The target is a DUF739 family protein from Bacillota.

Target sequence: MTFNYNKLRRKIIEKFSTQLAFSRAMRVSERTLSLKLNGKIYFTQDEIALATELLGIPQEEIQVYFFTSKVQDD

Starting nanobody, numbered sequentially along the chain: QVQLVESGGGSVQAGGSLRLSCVASGDTDRIVRVGWFRQAPGKEREGVAALLIRIGKTYYADSVKGRFTVSLDNAKNTVYLQMNSLKPEDTALYYCAARVIERESSVSPSLRKYWGQGTQVTVSA

Predicted starting complex, target first:
């Protein structure tokens, strides 16, 4: 399953200005963060928890930021 | 490794105020969240308030909104819980807890929770 992270990307820029700054706060490389945001590798449960704490995402909104599926026409 | 020490508990009449302190030491740059919790005898521990360290956002349980305020003094590595308009139902052992980035892998952060020892708050009718 492929996830759409556009809302997460906008939140990262809003709170951290750059993906680089957010990657440092997440303690991951910028390359690793880019792969996750492009759907090439998954976020772990701990990474989702950390991201929500850094970005101020309410628990009830986690689904919208991390689990929005791409729409399939078939 | 993070250590947390609470202080400021005591006895007070209903309507009174207390200020609790939670002093952090050790790897404090890795703390991402500090929370206050309380446990009354015979009840489950419940979250009372929290502070997201990086962005300064605060959260409160409905039962304490408008009466309790959490704040941070970075210079002292101390998180405070100001408790006003205290009620007998606020009687509990109060704990601070910190959520901390702990690296067991160079490419995948993990989180761990550390707890203080607790400080007793008693509110008489």
């Amino acid at each position: 399953m492929t996830f759409n992270y556009n809302k997460l990307r906008r939140k990262i820029i809003e709170k951290f200005s750059t993906q680089l700054a957010f990657s440092r706060a997440m303690r991951v490389s910028e390359r690793t963060l880019s792969l996750k945001l492009n759907g090439k590798i998954y976020f772990t449960q701990d990474e989702i928890a950390l991201a929500t704490e850094l970005l101020g995402i309410p628990q009830e909104e986690i689904q919208v930021y991390f689990f929005t599926s791409k729409v399939q026409d078939d | 490794q993070v250590q947390l020490v609470e202080s400021g508990g005591g006895s007070v009449q209903a309507g009174g105020s207390l200020r609790l302190s939670c002093v952090a030491s050790g790897d404090t740059d890795r703390i991402v969240r500090v929370g206050w919790f309380r446990q009354a005898p015979g009840k489950e521990r419940e979250g009372v308030a929290a502070l997201l360290i990086r962005i300064g956002k605060t959260y409160y349980a409905d039962s304490v909104k408008g009466r309790f305020t959490v704040s941070l003094d970075n210079a002292k590595n101390t998180v405070y819980l100001q408790m006003n308009s205290l009620k007998p139902e606020d009687t509990a052992l109060y704990y601070c807890a910190a959520r901390v980035i702990e690296r067991e892998s160079s490419v995948s952060p993990s989180l761990r929770k550390y707890w203080g020892q607790g400080t007793q708050v008693t509110v008489s009718a």

All structures and binding changes described here are computational predictions, not experimental observations.

Problem: With the starting nanobody as the template, what does Leu52Phe in CDR2 do?

Solution: It is predicted to impair binding. Leu52 rests against target Glu53, whereas the mutant has no reliable pose. The larger, rigid ring may fit poorly there.

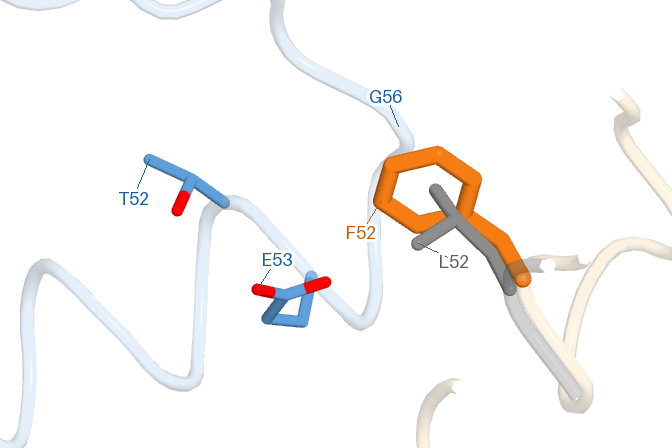
Leu52Phe near target Thr52, Glu53 and Gly56, with the old side chain gray, the new one orange and target residues blue. Here and below, any dashes link polar atoms that lie close in one sampled model; the text counts only contacts that most of the models share.

Problem: How does Arg33Glu/Arg103His fare?

Solution: The calculation disfavors it and finds no convincing pose. Arg33 in CDR1 forms a salt bridge with target Glu53, which a glutamate would probably repel. Any benefit of removing the charge of CDR3 Arg103 near target Arg27 fails to rescue the pair.

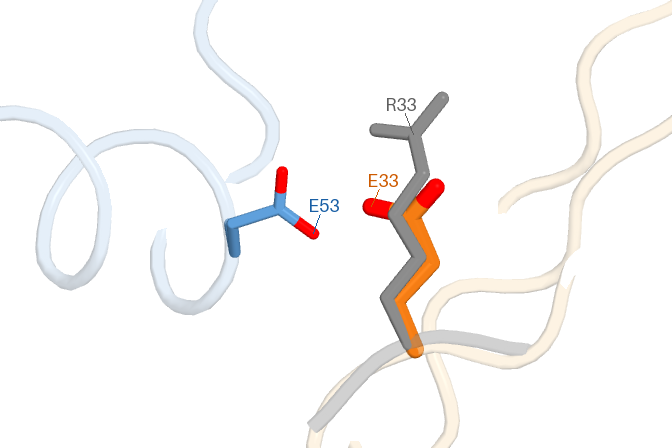
Arg33Glu, overlaid on the earlier pose, beside target Glu53.

Problem: What about Arg33His alone?

Solution: This mutant is inferior by the score, and its placement is uncertain. Histidine is shorter than arginine and mostly neutral, so it probably cannot sustain the salt bridge to target Glu53.

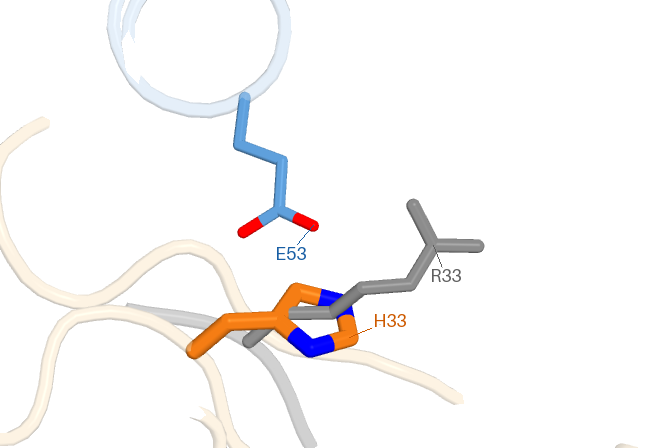
Arg33His beside target Glu53.

Problem: What follows from Arg30Ser/Leu111Gly?

Solution: The pair is predicted to impair binding, with no dependable pose. Ser30 removes a like charge near target Arg27, but Gly111 deletes a CDR3 side chain that lies against target Ala49 and Leu50. Glycine might also loosen the backbone that hydrogen-bonds to target Asp46.

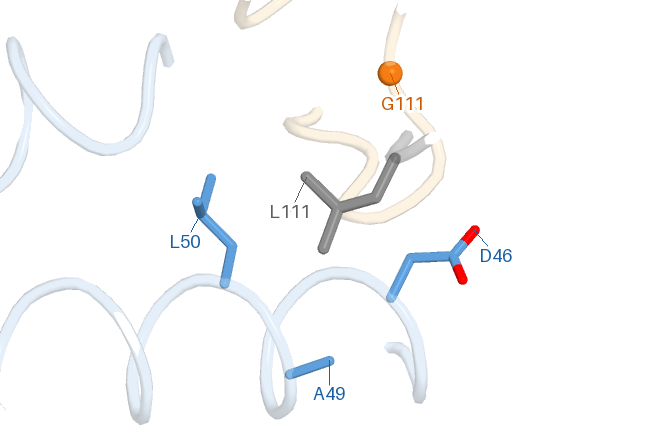
Leu111Gly with target Asp46, Ala49 and Leu50.

Problem: How does Arg54His/Pro109Ile compare with the template?

Solution: It is far superior by the score and becomes the template. In CDR2, position 54 trades contact with target Phe16 for target Leu54. In CDR3, Pro109 touches target Val28, Glu47 and Leu50, while Ile109 lies against target Arg27 and Glu47 and makes a backbone hydrogen bond to the latter.

Elsewhere, binder Asp29 and Val107 gain backbone hydrogen bonds to target Arg27 and Lys36, respectively. Val107 also meets target Ile41, while binder Leu111 leaves target Ala49. Replacing proline frees a backbone NH and may let the loop settle, though neither mutation is tested alone.

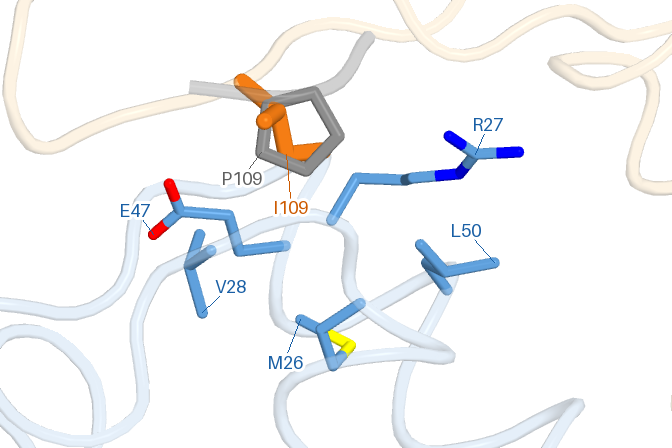
Pro109Ile among target Met26, Arg27, Val28, Glu47 and Leu50.

Problem: What does Ile109Asn/Leu111Ile do to this template?

Solution: It is strongly disfavored by the calculation, which cannot place it confidently. Asparagine puts a polar amide where isoleucine meets target Arg27 and Glu47. At binder position 111, branching closer to the backbone may disturb the fit against target Asp46 and Leu50.

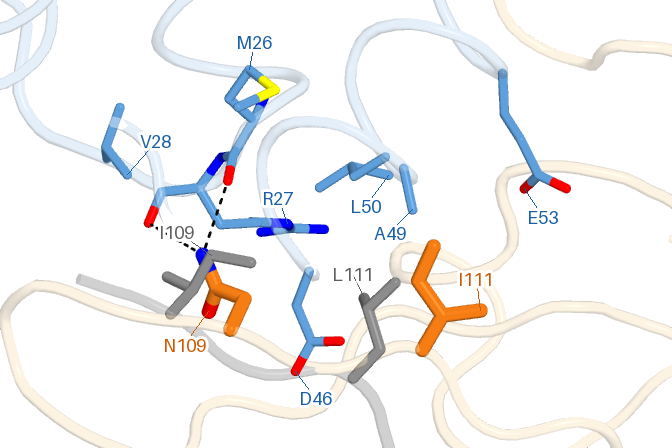
Ile109Asn/Leu111Ile with target residues including Arg27, Asp46 and Leu50.

Problem: What is the effect of Arg33Lys/Ile101Lys?

Solution: Binding is predicted to be severely impaired, and the pose is unresolved. Lys33 keeps the charge that pairs with target Glu53 but alters its geometry. Lys101 replaces a hydrophobic CDR3 contact with target Arg27 and Leu50, and a positive charge plausibly suits neither.

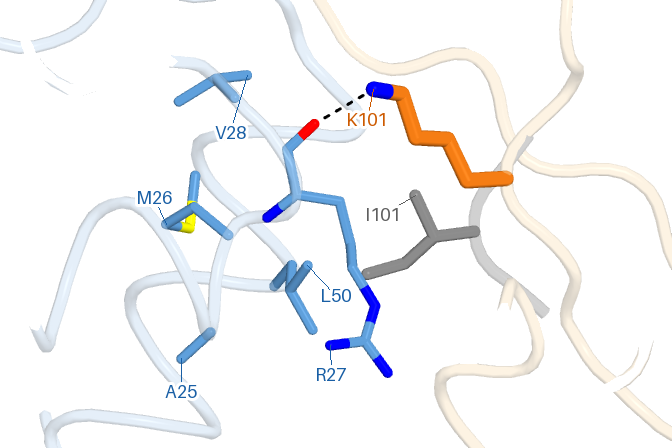
Ile101Lys near target Ala25, Met26, Arg27, Val28 and Leu50.

Problem: Where does Asp29Tyr/Ser110Asn stand?

Solution: By the score, it is far inferior. Asp29 holds target Arg27 through a salt bridge and a backbone hydrogen bond, whereas tyrosine only grazes it. Binder position 110 hardly reaches target Asp46 in either form, and binder Leu111 loses its contact with target Leu50. These losses probably contribute together.

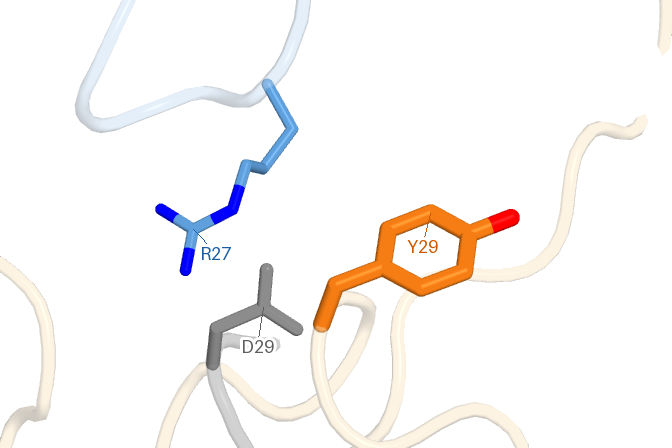
Asp29Tyr beside target Arg27.

Problem: What happens with Ile101Gln/Val107Ser?

Solution: The calculation heavily disfavors this mutant and yields no trustworthy pose. Ile101 contacts target Arg27 and Leu50, and Val107 contacts target Thr32 and Ile41. Making both polar likely weakens two patches of nonpolar packing.

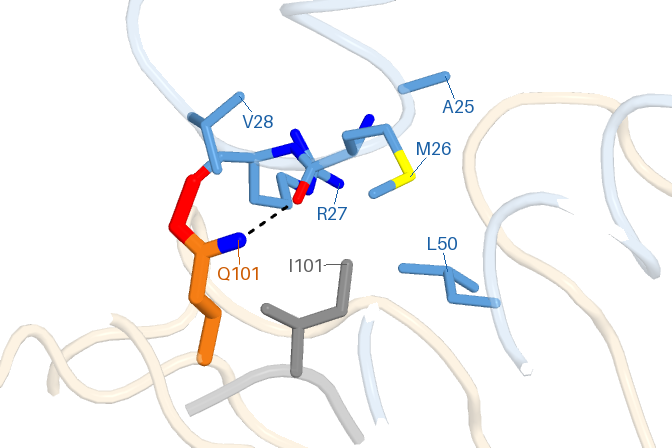
Ile101Gln near target Ala25, Met26, Arg27, Val28 and Leu50.

Problem: How does the template respond to Arg99Lys/Leu111Asn?

Solution: The change is predicted to impair binding. Lys99 preserves the salt bridge to target Glu53, but Asn111 gives up leucine's hold on target Asp46 and Leu50, and the nanobody shifts. Target Arg27 loses its salt bridge with binder Asp29 and its packing with Ile101, meeting Arg30 instead. Binder Val32 slides from target Leu50 to Leu54, and binder Ile55 reaches target Lys15. This suggests that Leu111 helps anchor the pose.

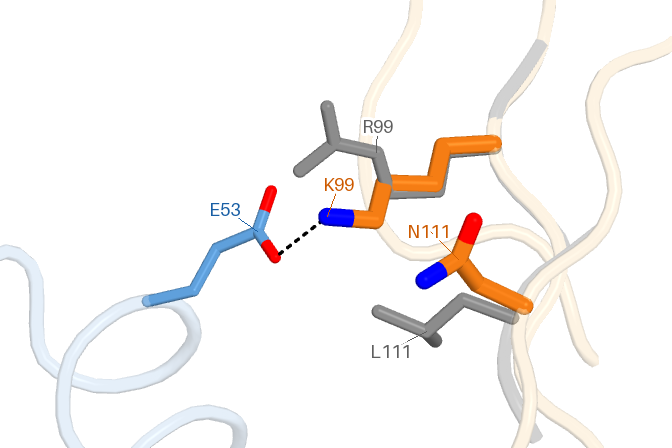
Arg99Lys/Leu111Asn with target Glu53, the old binder overlaid on the new pose.

Problem: What comes of Ser106Gly/Val107Ile?

Solution: The mutant is far inferior by the score. Position 106 only brushes target Thr32, before and after. Ile107 keeps the backbone hydrogen bond to target Lys36 but loses valine's packing against target Thr32 and Ile41, and binder Leu111 parts from target Leu50. Extra bulk, a more flexible loop or both could be responsible.

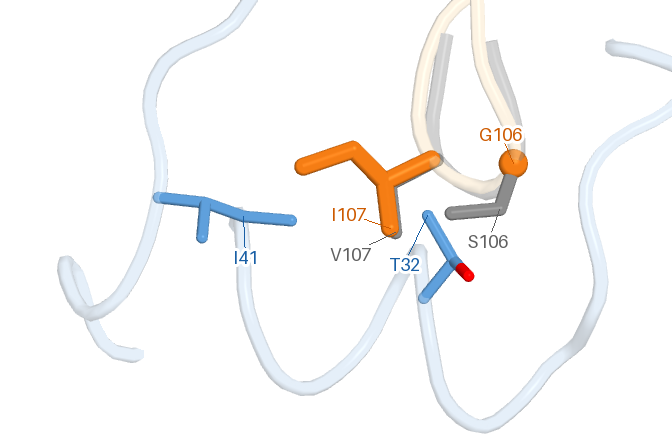
Ser106Gly/Val107Ile beside target Thr32 and Ile41.

Problem: What does Val32Tyr in CDR1 do?

Solution: It is predicted to improve binding and joins the template. Tyrosine retains valine's contact with target Leu50 and adds a hydrogen bond to target Glu53. A ring tipped with a hydroxyl seems to suit this border between nonpolar and charged surface.

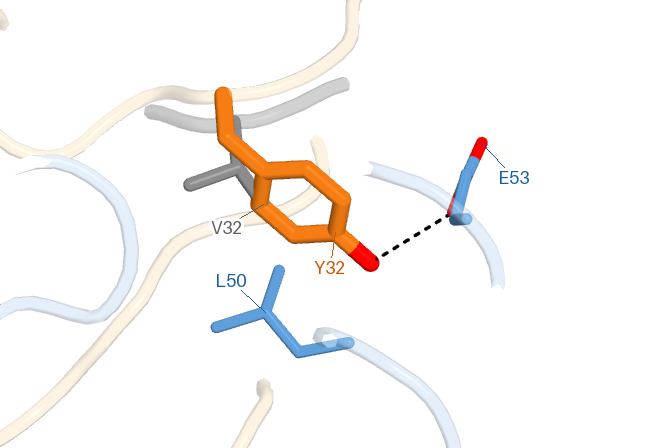
Val32Tyr with target Leu50 and Glu53.

Problem: How does Leu52Phe fare in the current template?

Solution: It is again disfavored by the calculation. Leucine now touches both Glu53 and Leu54 of the target, while phenylalanine keeps only Glu53. Shape appears to matter more here than added hydrophobic bulk.

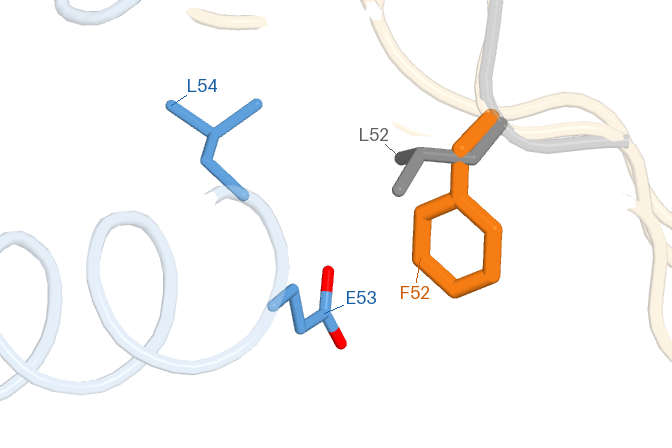
Leu52Phe with target Glu53 and Leu54.

Problem: What is the result of His54Val/Arg99Asp?

Solution: This mutant is superior by the score and becomes the template. His54 sits against target Phe16 and Leu54, whereas valine merely skims these and target Ala25. Asp99 loses arginine's salt bridge to target Glu53 and finds no lasting partner. The contacts do not explain the gain.

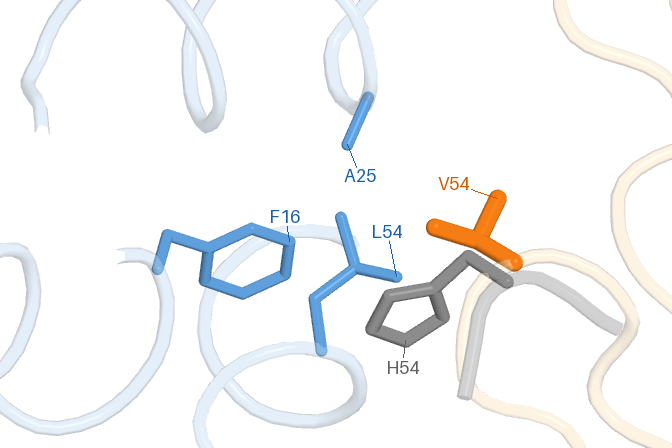
His54Val near target Phe16, Ala25 and Leu54.

Problem: What does Leu52Arg/Val107Leu bring?

Solution: It is predicted to impair binding greatly, leaving no clear pose. Arginine puts a long, charged chain where leucine fits against target Glu53 and Leu54. Leu107 may be too large for valine's place against target Thr32 and Ile41.

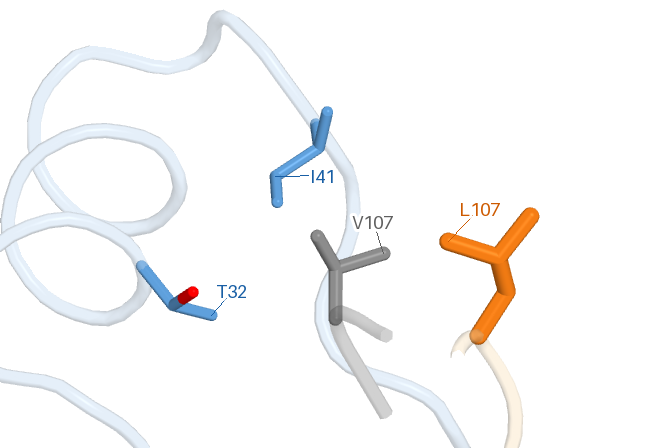
Val107Leu, overlaid on the earlier pose, beside target Thr32 and Ile41.

Problem: How does Val54Met/Ile109Ala compare?

Solution: The calculation strongly disfavors it and cannot settle on a pose. Methionine enlarges a side chain with little target contact, while alanine removes most of one that rests on target Arg27 and Glu47. Lost packing is a plausible cause, though the two effects cannot be separated.

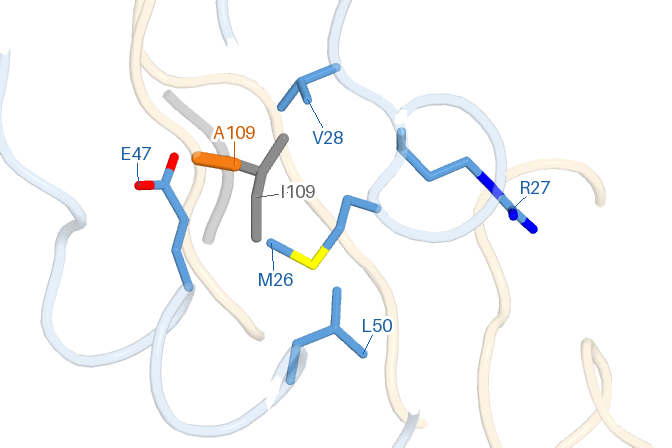
Ile109Ala among target Met26, Arg27, Val28, Glu47 and Leu50.

The best design overall carries Val32Tyr/Arg54Val/Arg99Asp/Pro109Ile. It is far superior to the starting nanobody by the score, and its interface is confidently predicted.

Final sequence: QVQLVESGGGSVQAGGSLRLSCVASGDTDRIYRVGWFRQAPGKEREGVAALLIVIGKTYYADSVKGRFTVSLDNAKNTVYLQMNSLKPEDTALYYCAADVIERESSVSISLRKYWGQGTQVTVSA

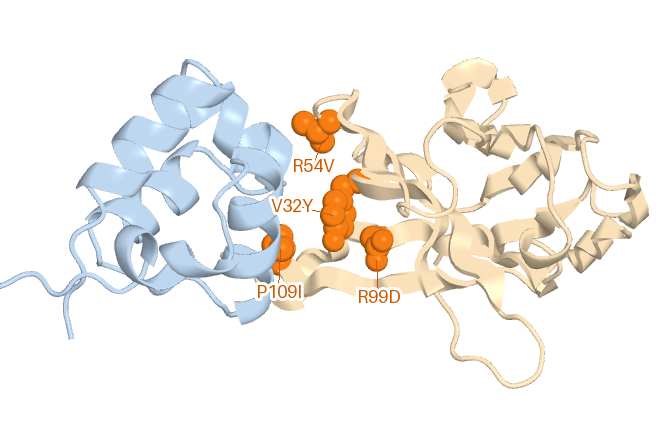
The final complex, with the target pale blue, the binder pale orange and side chains that differ from the start as orange spheres.

Against this target, the predictions favor aliphatic CDR3 side chains of well-matched size: Ile101 on target Arg27 and Leu50, Val107 on target Thr32 and Ile41, Ile109 on target Arg27 and Glu47, and Leu111 on target Asp46 and Leu50. The last three also make backbone hydrogen bonds to target Lys36, Glu47 and Asp46, respectively.

In CDR1, they favor Asp29 beside target Arg27, Arg33 paired with target Glu53, and Tyr32 on target Leu50, although the tyrosine's hydrogen bond is not seen in the final model. In CDR2, Leu52 covers target Glu53 and Leu54, and Ile55 meets target Phe16. Binder position 54 needs little contact, and the salt bridge from position 99 appears dispensable.

The predictions argue against phenylalanine at binder position 52 and against replacing Arg33. They also disfavor replacing Asp29, or making the four aliphatic CDR3 residues polar, smaller or bulkier, though that evidence comes from paired mutations.